Reading a minibinder interface with a restriction endonuclease

Target, a restriction endonuclease from Bacillales: MKLITYNHHLGKQAIKDEIVQSLIDSLEAVEFKLKKGCARNLRQTIERLMQLQGWSGKIKIDKSRGITITSMKENIGLCLQTGNVGRFYADMLKLQTLYLNGKVDAGIYILPTKQAALIMGDNIANYDRFVEELDLYKKIITIPIHVIGIDI

Starting binder, 67 residues: MSEELREILRRYPYARIALVTFRRLARLRGLSPELKEIMKEYAIEDFGMPPEDAERFVELLEREVRA

A model of the two together, with the target as the first chain:
Amino acid sequence: MKLITYNHHLGKQAIKDEIVQSLIDSLEAVEFKLKKGCARNLRQTIERLMQLQGWSGKIKIDKSRGITITSMKENIGLCLQTGNVGRFYADMLKLQTLYLNGKVDAGIYILPTKQAALIMGDNIANYDRFVEELDLYKKIITIPIHVIGIDI
Amino acid sequence: MSEELREILRRYPYARIALVTFRRLARLRGLSPELKEIMKEYAIEDFGMPPEDAERFVELLEREVRA
Repeated sequence: MKLITYNHHLGKQAIKDEIVQSLIDSLEAVEFKLKKGCARNLRQTIERLMQLQGWSGKIKIDKSRGITITSMKENIGLCLQTGNVGRFYADMLKLQTLYLNGKVDAGIYILPTKQAALIMGDNIANYDRFVEELDLYKKIITIPIHVIGIDI
Repeated sequence: MSEELREILRRYPYARIALVTFRRLARLRGLSPELKEIMKEYAIEDFGMPPEDAERFVELLEREVRA
């Protein structure tokens, strides 16, 4: 896959190089054909790559609630978003909550670029908007985040 | 925390985020000239510090981590 990246509050710098590099290398090694309706297949492909790299299954943000993030590795929380644009606000809050509770030290966020999202469907969350919204909320969303955009 | 650092944080209150971030980066990567340059650019770009204030801020952050 072709990737672009962005660092919110020095995101990449707050993560062990091996964790970021092994994930990036795994994603770049796979060809994926973007098309309308591919969101489930894209999610399944990325989740399989992550499992092979030692990333966990879903992680609850609190033991008493059914609210989750996609995965975790070595106190790095990860959200994968291949769905609706509105969902990425919840993902910001989930990562921030885990950070404030000392459960994660930084986050990784994976979603399609604007151009990739346009191919995939209507109202798909996109990297370009997510980065703009992170900058808007940078005084509120203070967790370091490494953002990875899946490009065309 | 030194009184000079407290004064800078009064002028740039959101830069307290950088204190937390610097401690994490120092633990993961060690103190280096490269880390200090990264933190200076961060202070300028994200908190709006003039270059001279950013340089002093990073010096004070380094002292906090060494203490």

The site combines a target stretch from His9 to Asp17 with Asp105, Lys138, Lys139 and Thr142, offering nonpolar surface, backbone groups and charges to the binder's second and third helices. All structures and binding effects here are computed predictions, not measurements. Each variant is made from the running best and compared with it. Replacements are always in the binder.

1. Problem: Indicate whether L25F raises, lowers or preserves predicted binding. Solution: It lowers it sharply. Leu25, in helix 2, rests against the target's Gln13 and Ala14. With phenylalanine, no reliable complex emerges, perhaps because the rigid ring is too bulky for this spot.

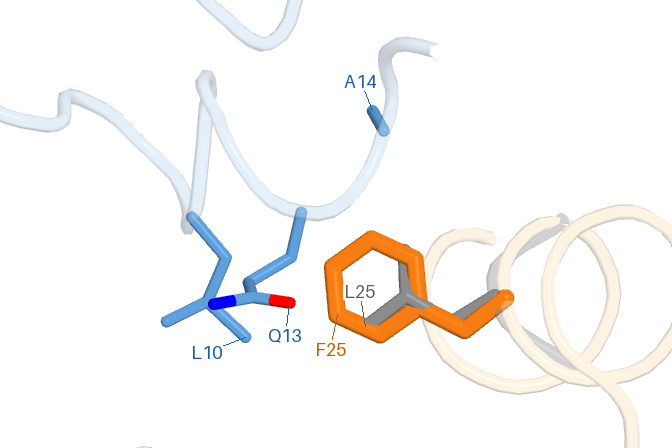
L25F beside target Leu10, Gln13 and Ala14, with the old side chain gray, the new one orange and target residues blue. Here and below, any dashes link polar atoms that lie close in one sampled model; the text follows the consensus of the predictions, so the two can differ.

2. Problem: Determine whether predicted binding rises after Y14S. Solution: No, it stays about flat. Serine at this helix 2 position touches the target's Lys139 as tyrosine does, so the ring appears dispensable. The running best keeps Tyr14.

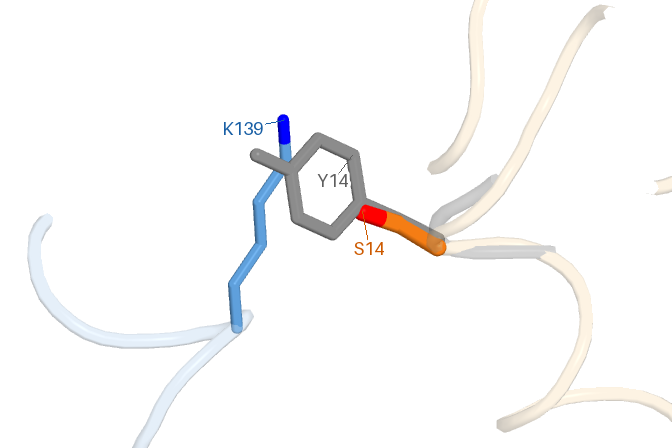
Y14S beside target Lys139.

3. Problem: In which direction does I17L push modelled binding? Solution: Downward. Leucine keeps this helix 2 residue's contacts with the target's His9 and Thr142, but binder Thr21 loses target Leu10 while binder Ile38 gains target Gln13. The different branching may shift the fit.

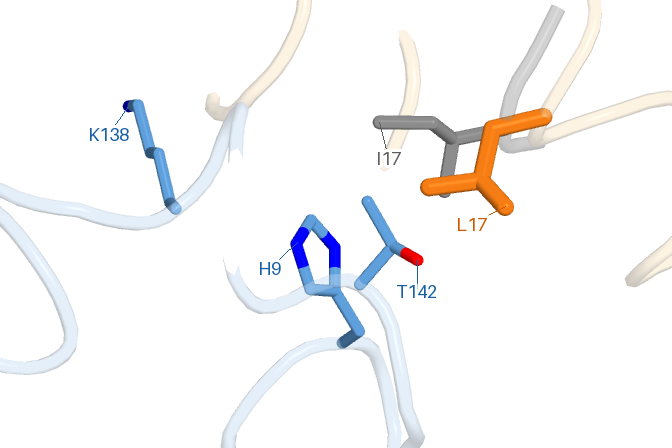
I17L with target His9, Lys138 and Thr142.

4. Problem: A short answer, please: what is the expected effect of E45N on binding? Solution: It is expected to enhance binding. Glu45, in helix 3, only grazes the target's Lys138, and asparagine makes no lasting contact, so the contacts leave the gain unexplained. Asn45 is carried forward.

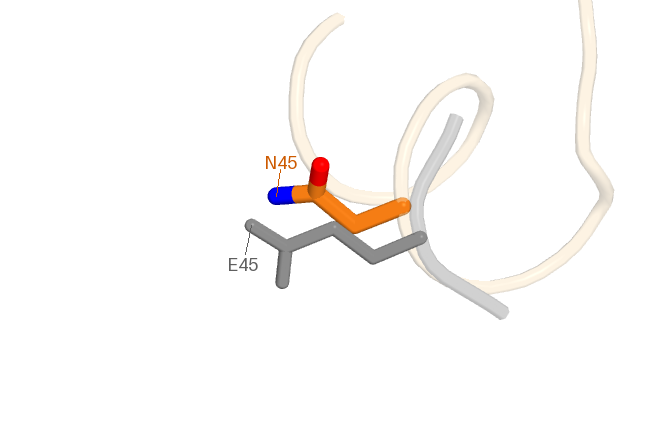
E45N, with no target residue near enough to draw.

5. Problem: Does R24Y/I38Y disrupt the modelled association? Solution: Yes, severely. In the running best, Arg24 forms a salt bridge with the target's Asp105 and a hydrogen bond to its Ala14 backbone, while Ile38, in helix 3, leans on its Leu10. The variant has no credible placement; either new ring could be responsible.

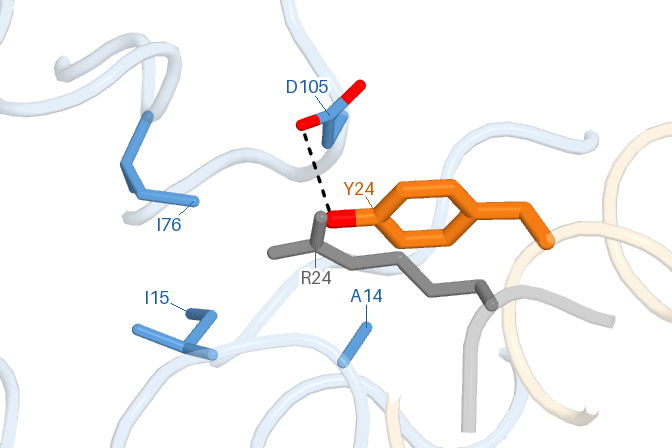
R24Y with target Ala14, Ile15, Ile76 and Asp105.

6. Problem: Indicate whether Y42R raises, lowers or preserves predicted binding. Solution: It lowers it greatly. Tyr42, in helix 3, lies against the target's His9 and Leu10 and hydrogen-bonds to His9. Arginine yields no dependable complex, plausibly because a flexible, charged chain substitutes poorly for the ring.

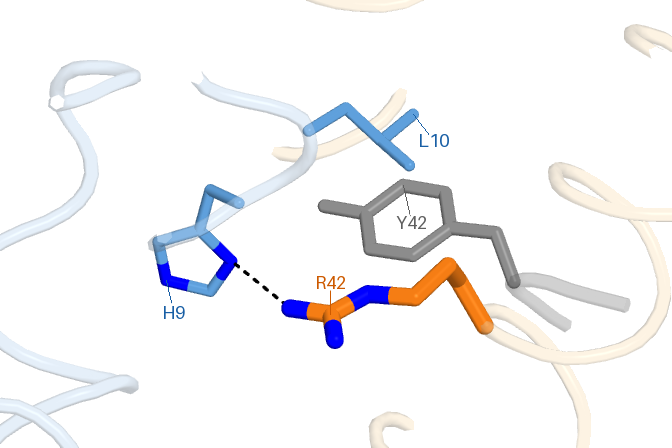
Y42R beside target His9 and Leu10.

7. Problem: Determine whether predicted binding rises after V20D. Solution: No, it stays roughly level. Val20, in helix 2, just brushes the target's Tyr99, and aspartate makes no persistent contact. Binder Arg24 also loses its hydrogen bond to target Ala14, suggesting that neither interaction matters much. Val20 stays.

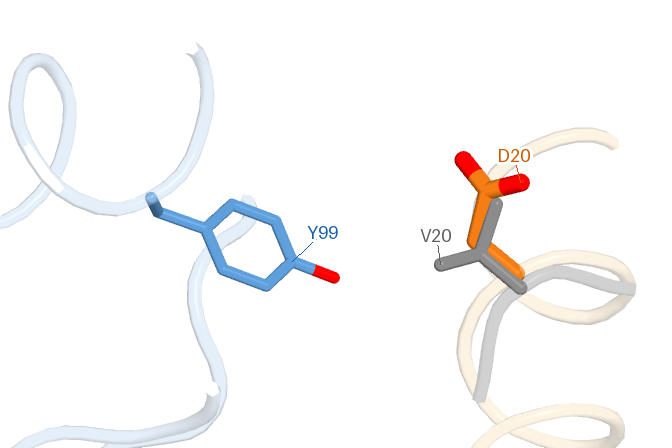
V20D near target Tyr99.

8. Problem: In which direction does L25F/D46Q push modelled binding? Solution: Steeply downward. Leu25 sits on the target's Gln13 and Ala14, while Asp46, in helix 3, now only skims its Lys138. No convincing complex forms. L25F does this alone, so we learn little about Gln46.

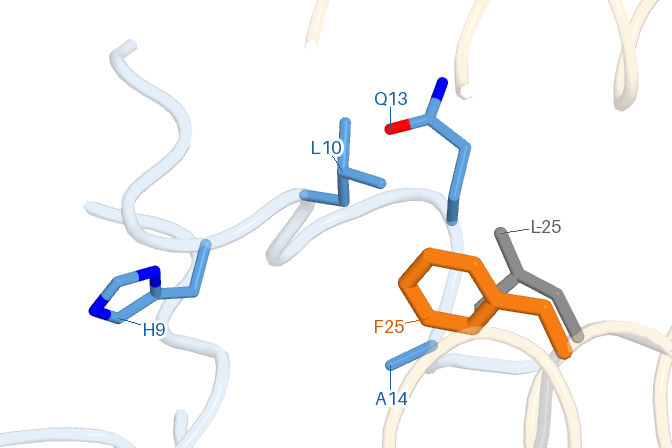
L25F with target His9, Leu10, Gln13 and Ala14.

9. Problem: Briefly, what is the expected effect of L28I on binding? Solution: It is expected to have essentially no effect. Leu28, in helix 2, covers the target's Ala14 and Ile15; isoleucine retains only Ala14. That smaller hydrophobic contact seems sufficient, though the running best keeps leucine.

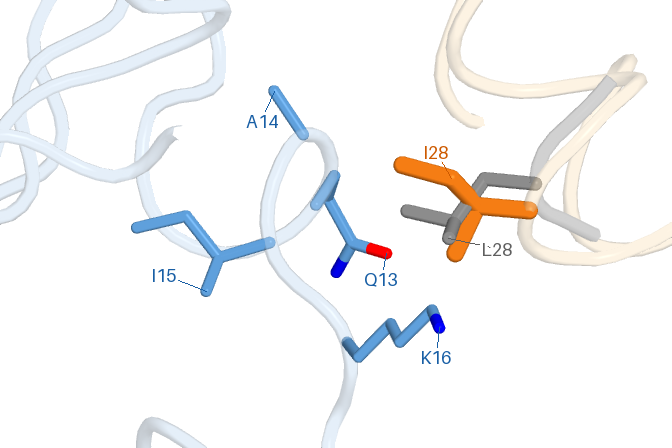
L28I with target Gln13, Ala14, Ile15 and Lys16.

10. Problem: Does I38K disrupt the modelled association? Solution: Yes, it weakens it. Ile38 nestles against the target's Leu10, whereas lysine makes only glancing contact with Leu10 and Gln13. A charged tip probably suits this nonpolar neighbor poorly.

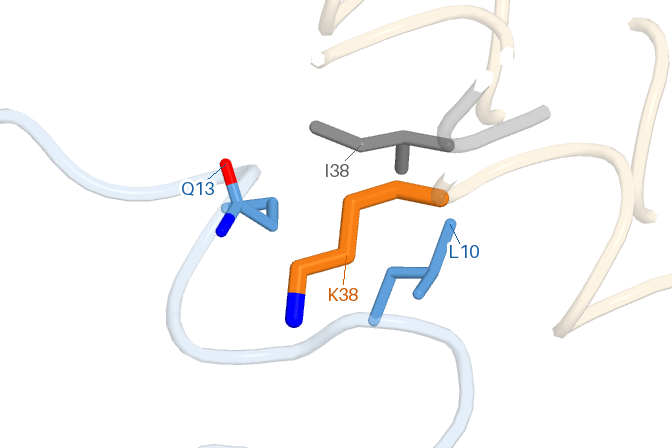
I38K near target Leu10 and Gln13.

11. Problem: Indicate whether Y14R/L25F/R29F raises, lowers or preserves predicted binding. Solution: It lowers it drastically. Binder Arg29 normally hydrogen-bonds to the target's Gln13 and Ile15 and pairs with its Asp17, which phenylalanine cannot do. Arg14 would put a positive charge near target Lys139. Yet L25F alone could account for the lack of a trustworthy complex.

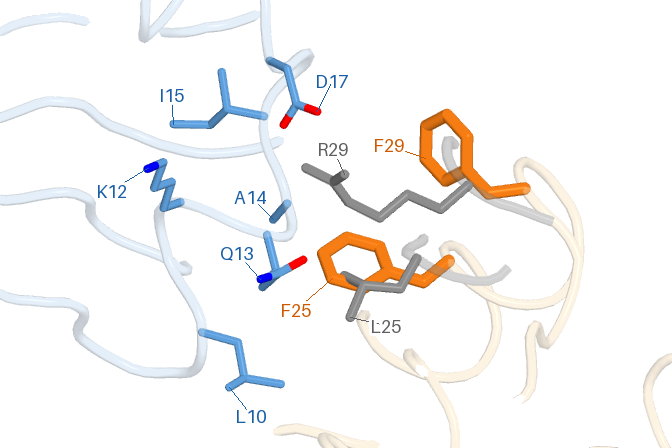
R29F and L25F laid onto the earlier design's pose, with target Leu10, Gln13, Ala14, Ile15 and Asp17.

12. Problem: Determine whether predicted binding rises after I17T/Y42R. Solution: No, it falls a long way. Binder Ile17 and Tyr42 both contact the target's His9, and replacing them leaves no reliable arrangement. Since Y42R has that effect alone, threonine's contribution is unknown.

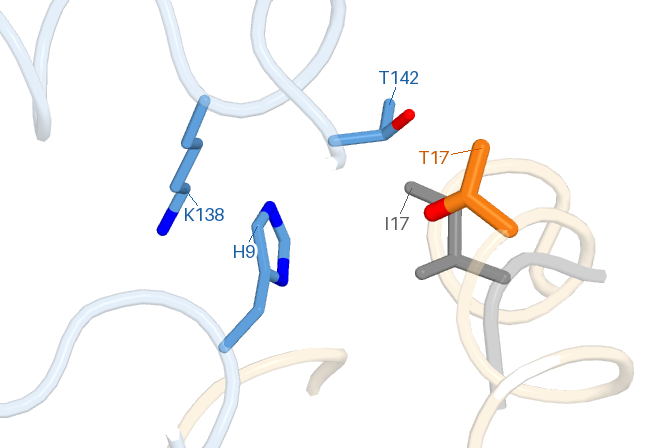
I17T laid onto the earlier design's pose, with target His9, Lys138 and Thr142.

13. Problem: In which direction does Y42F push modelled binding? Solution: Far downward. Phenylalanine keeps the ring but lacks tyrosine's hydroxyl, and the binder finds no convincing position. This suggests that the hydrogen bond to the target's His9 matters.

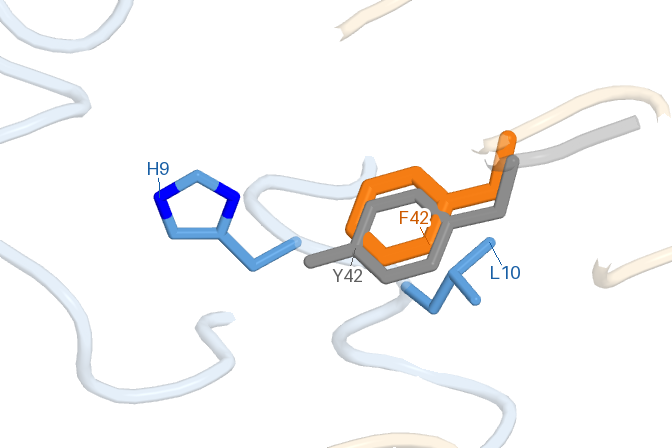
Y42F beside target His9 and Leu10.

14. Problem: What is the expected effect of Y14D/T21I on binding? Solution: It is expected to enhance binding. Asp14 keeps the contact with the target's Lys139 and adds a salt bridge. Along helix 2, Ile21 meets target His9 and Pro144, where threonine met Leu10. Charge pairing and added nonpolar surface may both help, but cannot be separated. Both replacements are carried forward.

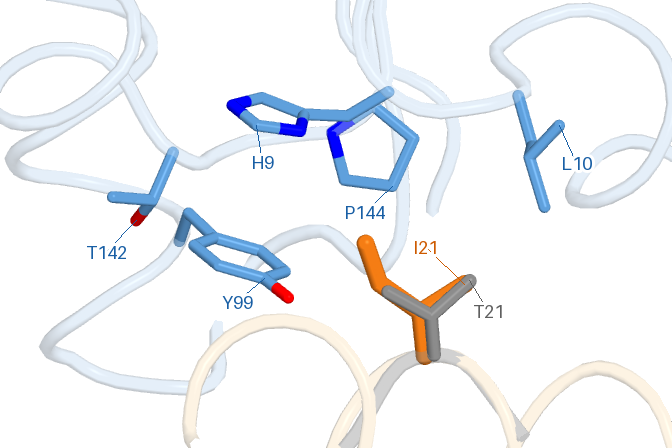
T21I with target His9, Leu10, Tyr99, Thr142 and Pro144.

15. Problem: Does Y42I disrupt the modelled association? Solution: Yes, badly. Isoleucine offers the target's His9 and Leu10 neither a ring nor a side-chain hydrogen bond, and no credible complex results. Hydrophobicity alone appears insufficient here.

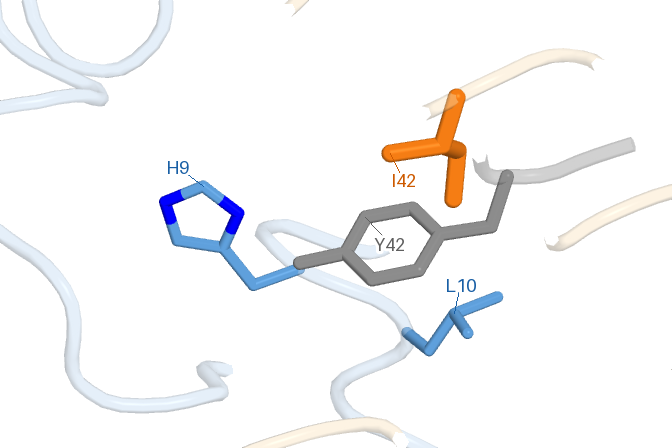
Y42I beside target His9 and Leu10.

16. Problem: Indicate whether D14R/V20P/Y42N raises, lowers or preserves predicted binding. Solution: It lowers it sharply. Arg14 would trade attraction to the target's Lys139 for repulsion, Pro20 could distort helix 2, and Asn42 lacks the ring that covers target His9 and Leu10. The placement is too uncertain to show which matters most.

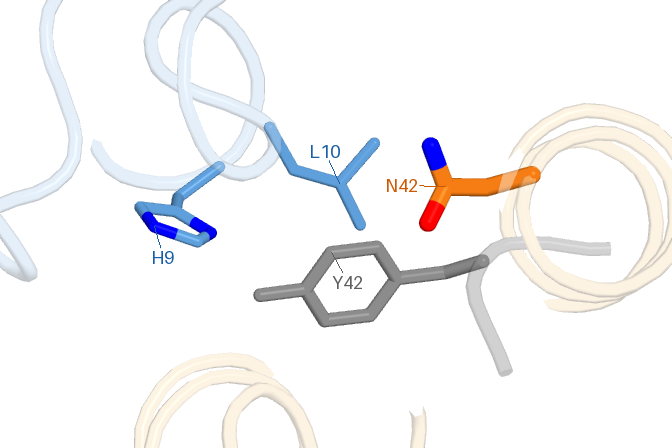
Y42N beside target His9 and Leu10.

17. Problem: Determine whether predicted binding rises after V20A/L28T/Y42F. Solution: No, it falls. Ala20 still brushes the target's Tyr99, but Thr28 gives up Ala14 and Ile15 for a faint touch on Asp105. Phe42 rests on target His9 and Leu10 without the hydrogen bond. Binder Leu25 and Arg29 lose contacts with target Gln13, while binder Ile38 gains one and Arg24 bonds to the target's Tyr99 backbone. A complex is modelled this time, so the hydroxyl at 42 is not indispensable in every setting.

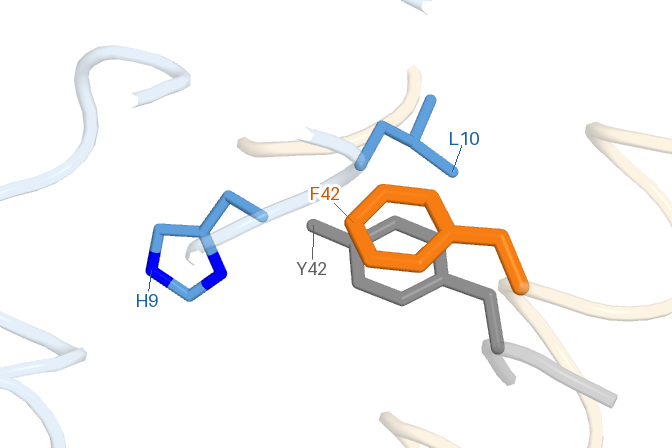
Y42F with target His9 and Leu10.

18. Problem: In which direction does D14N/L25K push modelled binding? Solution: Strongly downward. Asn14 cannot form the salt bridge to the target's Lys139, and Lys25 brings a long, charged chain to its Gln13 and Ala14. No dependable complex emerges. Uncharged residues are tolerated earlier at 14, making lysine the likelier cause.

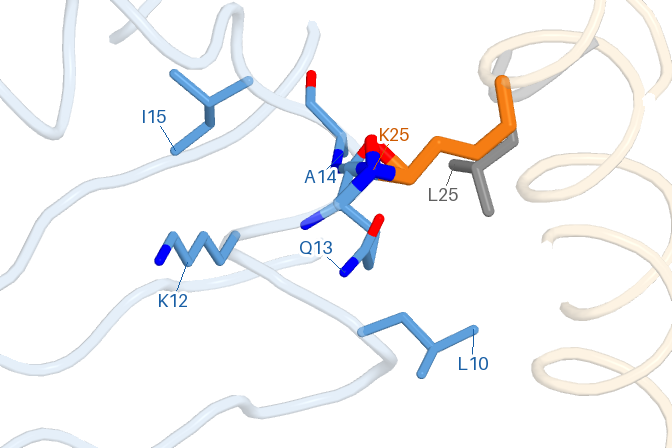
L25K with target Leu10, Lys12, Gln13, Ala14 and Ile15.

19. Problem: A short answer, please: what is the expected effect of F22M/R24M/L25V on binding? Solution: It is expected to enhance binding greatly. In helix 2, Met22 grazes the target's Leu10, where phenylalanine made no lasting contact. Met24 still touches target Asp105 but loses arginine's salt bridge and backbone hydrogen bond. Val25 keeps target Gln13 and Ala14 and adds Leu10. Binder Ile17, Ile21 and Leu35 gain target Lys139, Leu10 and Gln13, respectively, while Ile17 leaves His9, Ile38 leaves Leu10, and Arg29 drops one hydrogen bond to Gln13. The smaller valine may let the helix settle better, but no replacement is isolated. All three are kept.

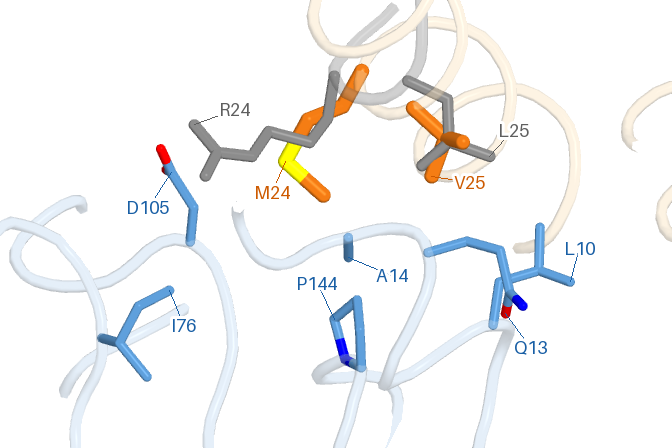
L25V and R24M with target Leu10, Gln13, Ala14, Asp105 and Pro144.

The overall best carries Y14D/T21I/F22M/R24M/L25V/E45N. Its interface is modelled with confidence, and it is predicted to bind far better than the starting design.

Final binder: MSEELREILRRYPDARIALVIMRMVARLRGLSPELKEIMKEYAINDFGMPPEDAERFVELLEREVRA

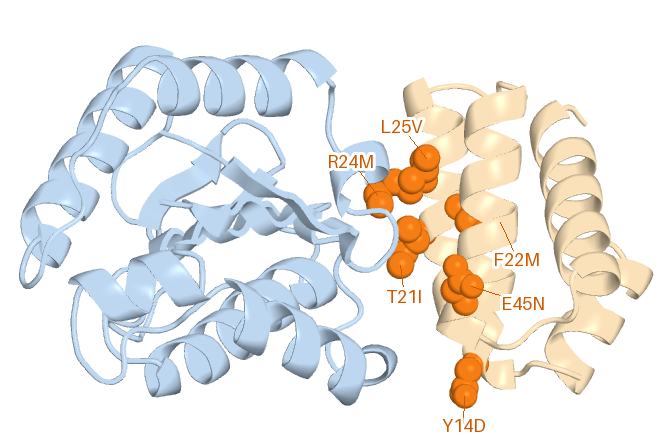
The final complex, with the target pale blue, the binder pale orange and side chains that differ from the start as orange spheres.

What does this target want? The predictions favor aliphatic binder side chains across its His9 to Ile15 stretch and nearby Thr142 and Pro144: isoleucine at 17 and 21, a compact valine at 25, and leucine or isoleucine at 28. They strongly favor Tyr42, which supplies both a ring and a hydrogen bond at target His9.

Around this center, the favored design pairs binder Asp14 with target Lys139, Asp46 with Lys138, and Arg29 with Asp17 and the neighboring backbone, though none of these pairs is tested alone. Position 24 can do without a salt bridge, and position 45 does better with asparagine than glutamate despite making no steady contact. The predictions argue against replacing Tyr42, against phenylalanine and probably lysine at 25, against lysine at 38, and against leucine at 17.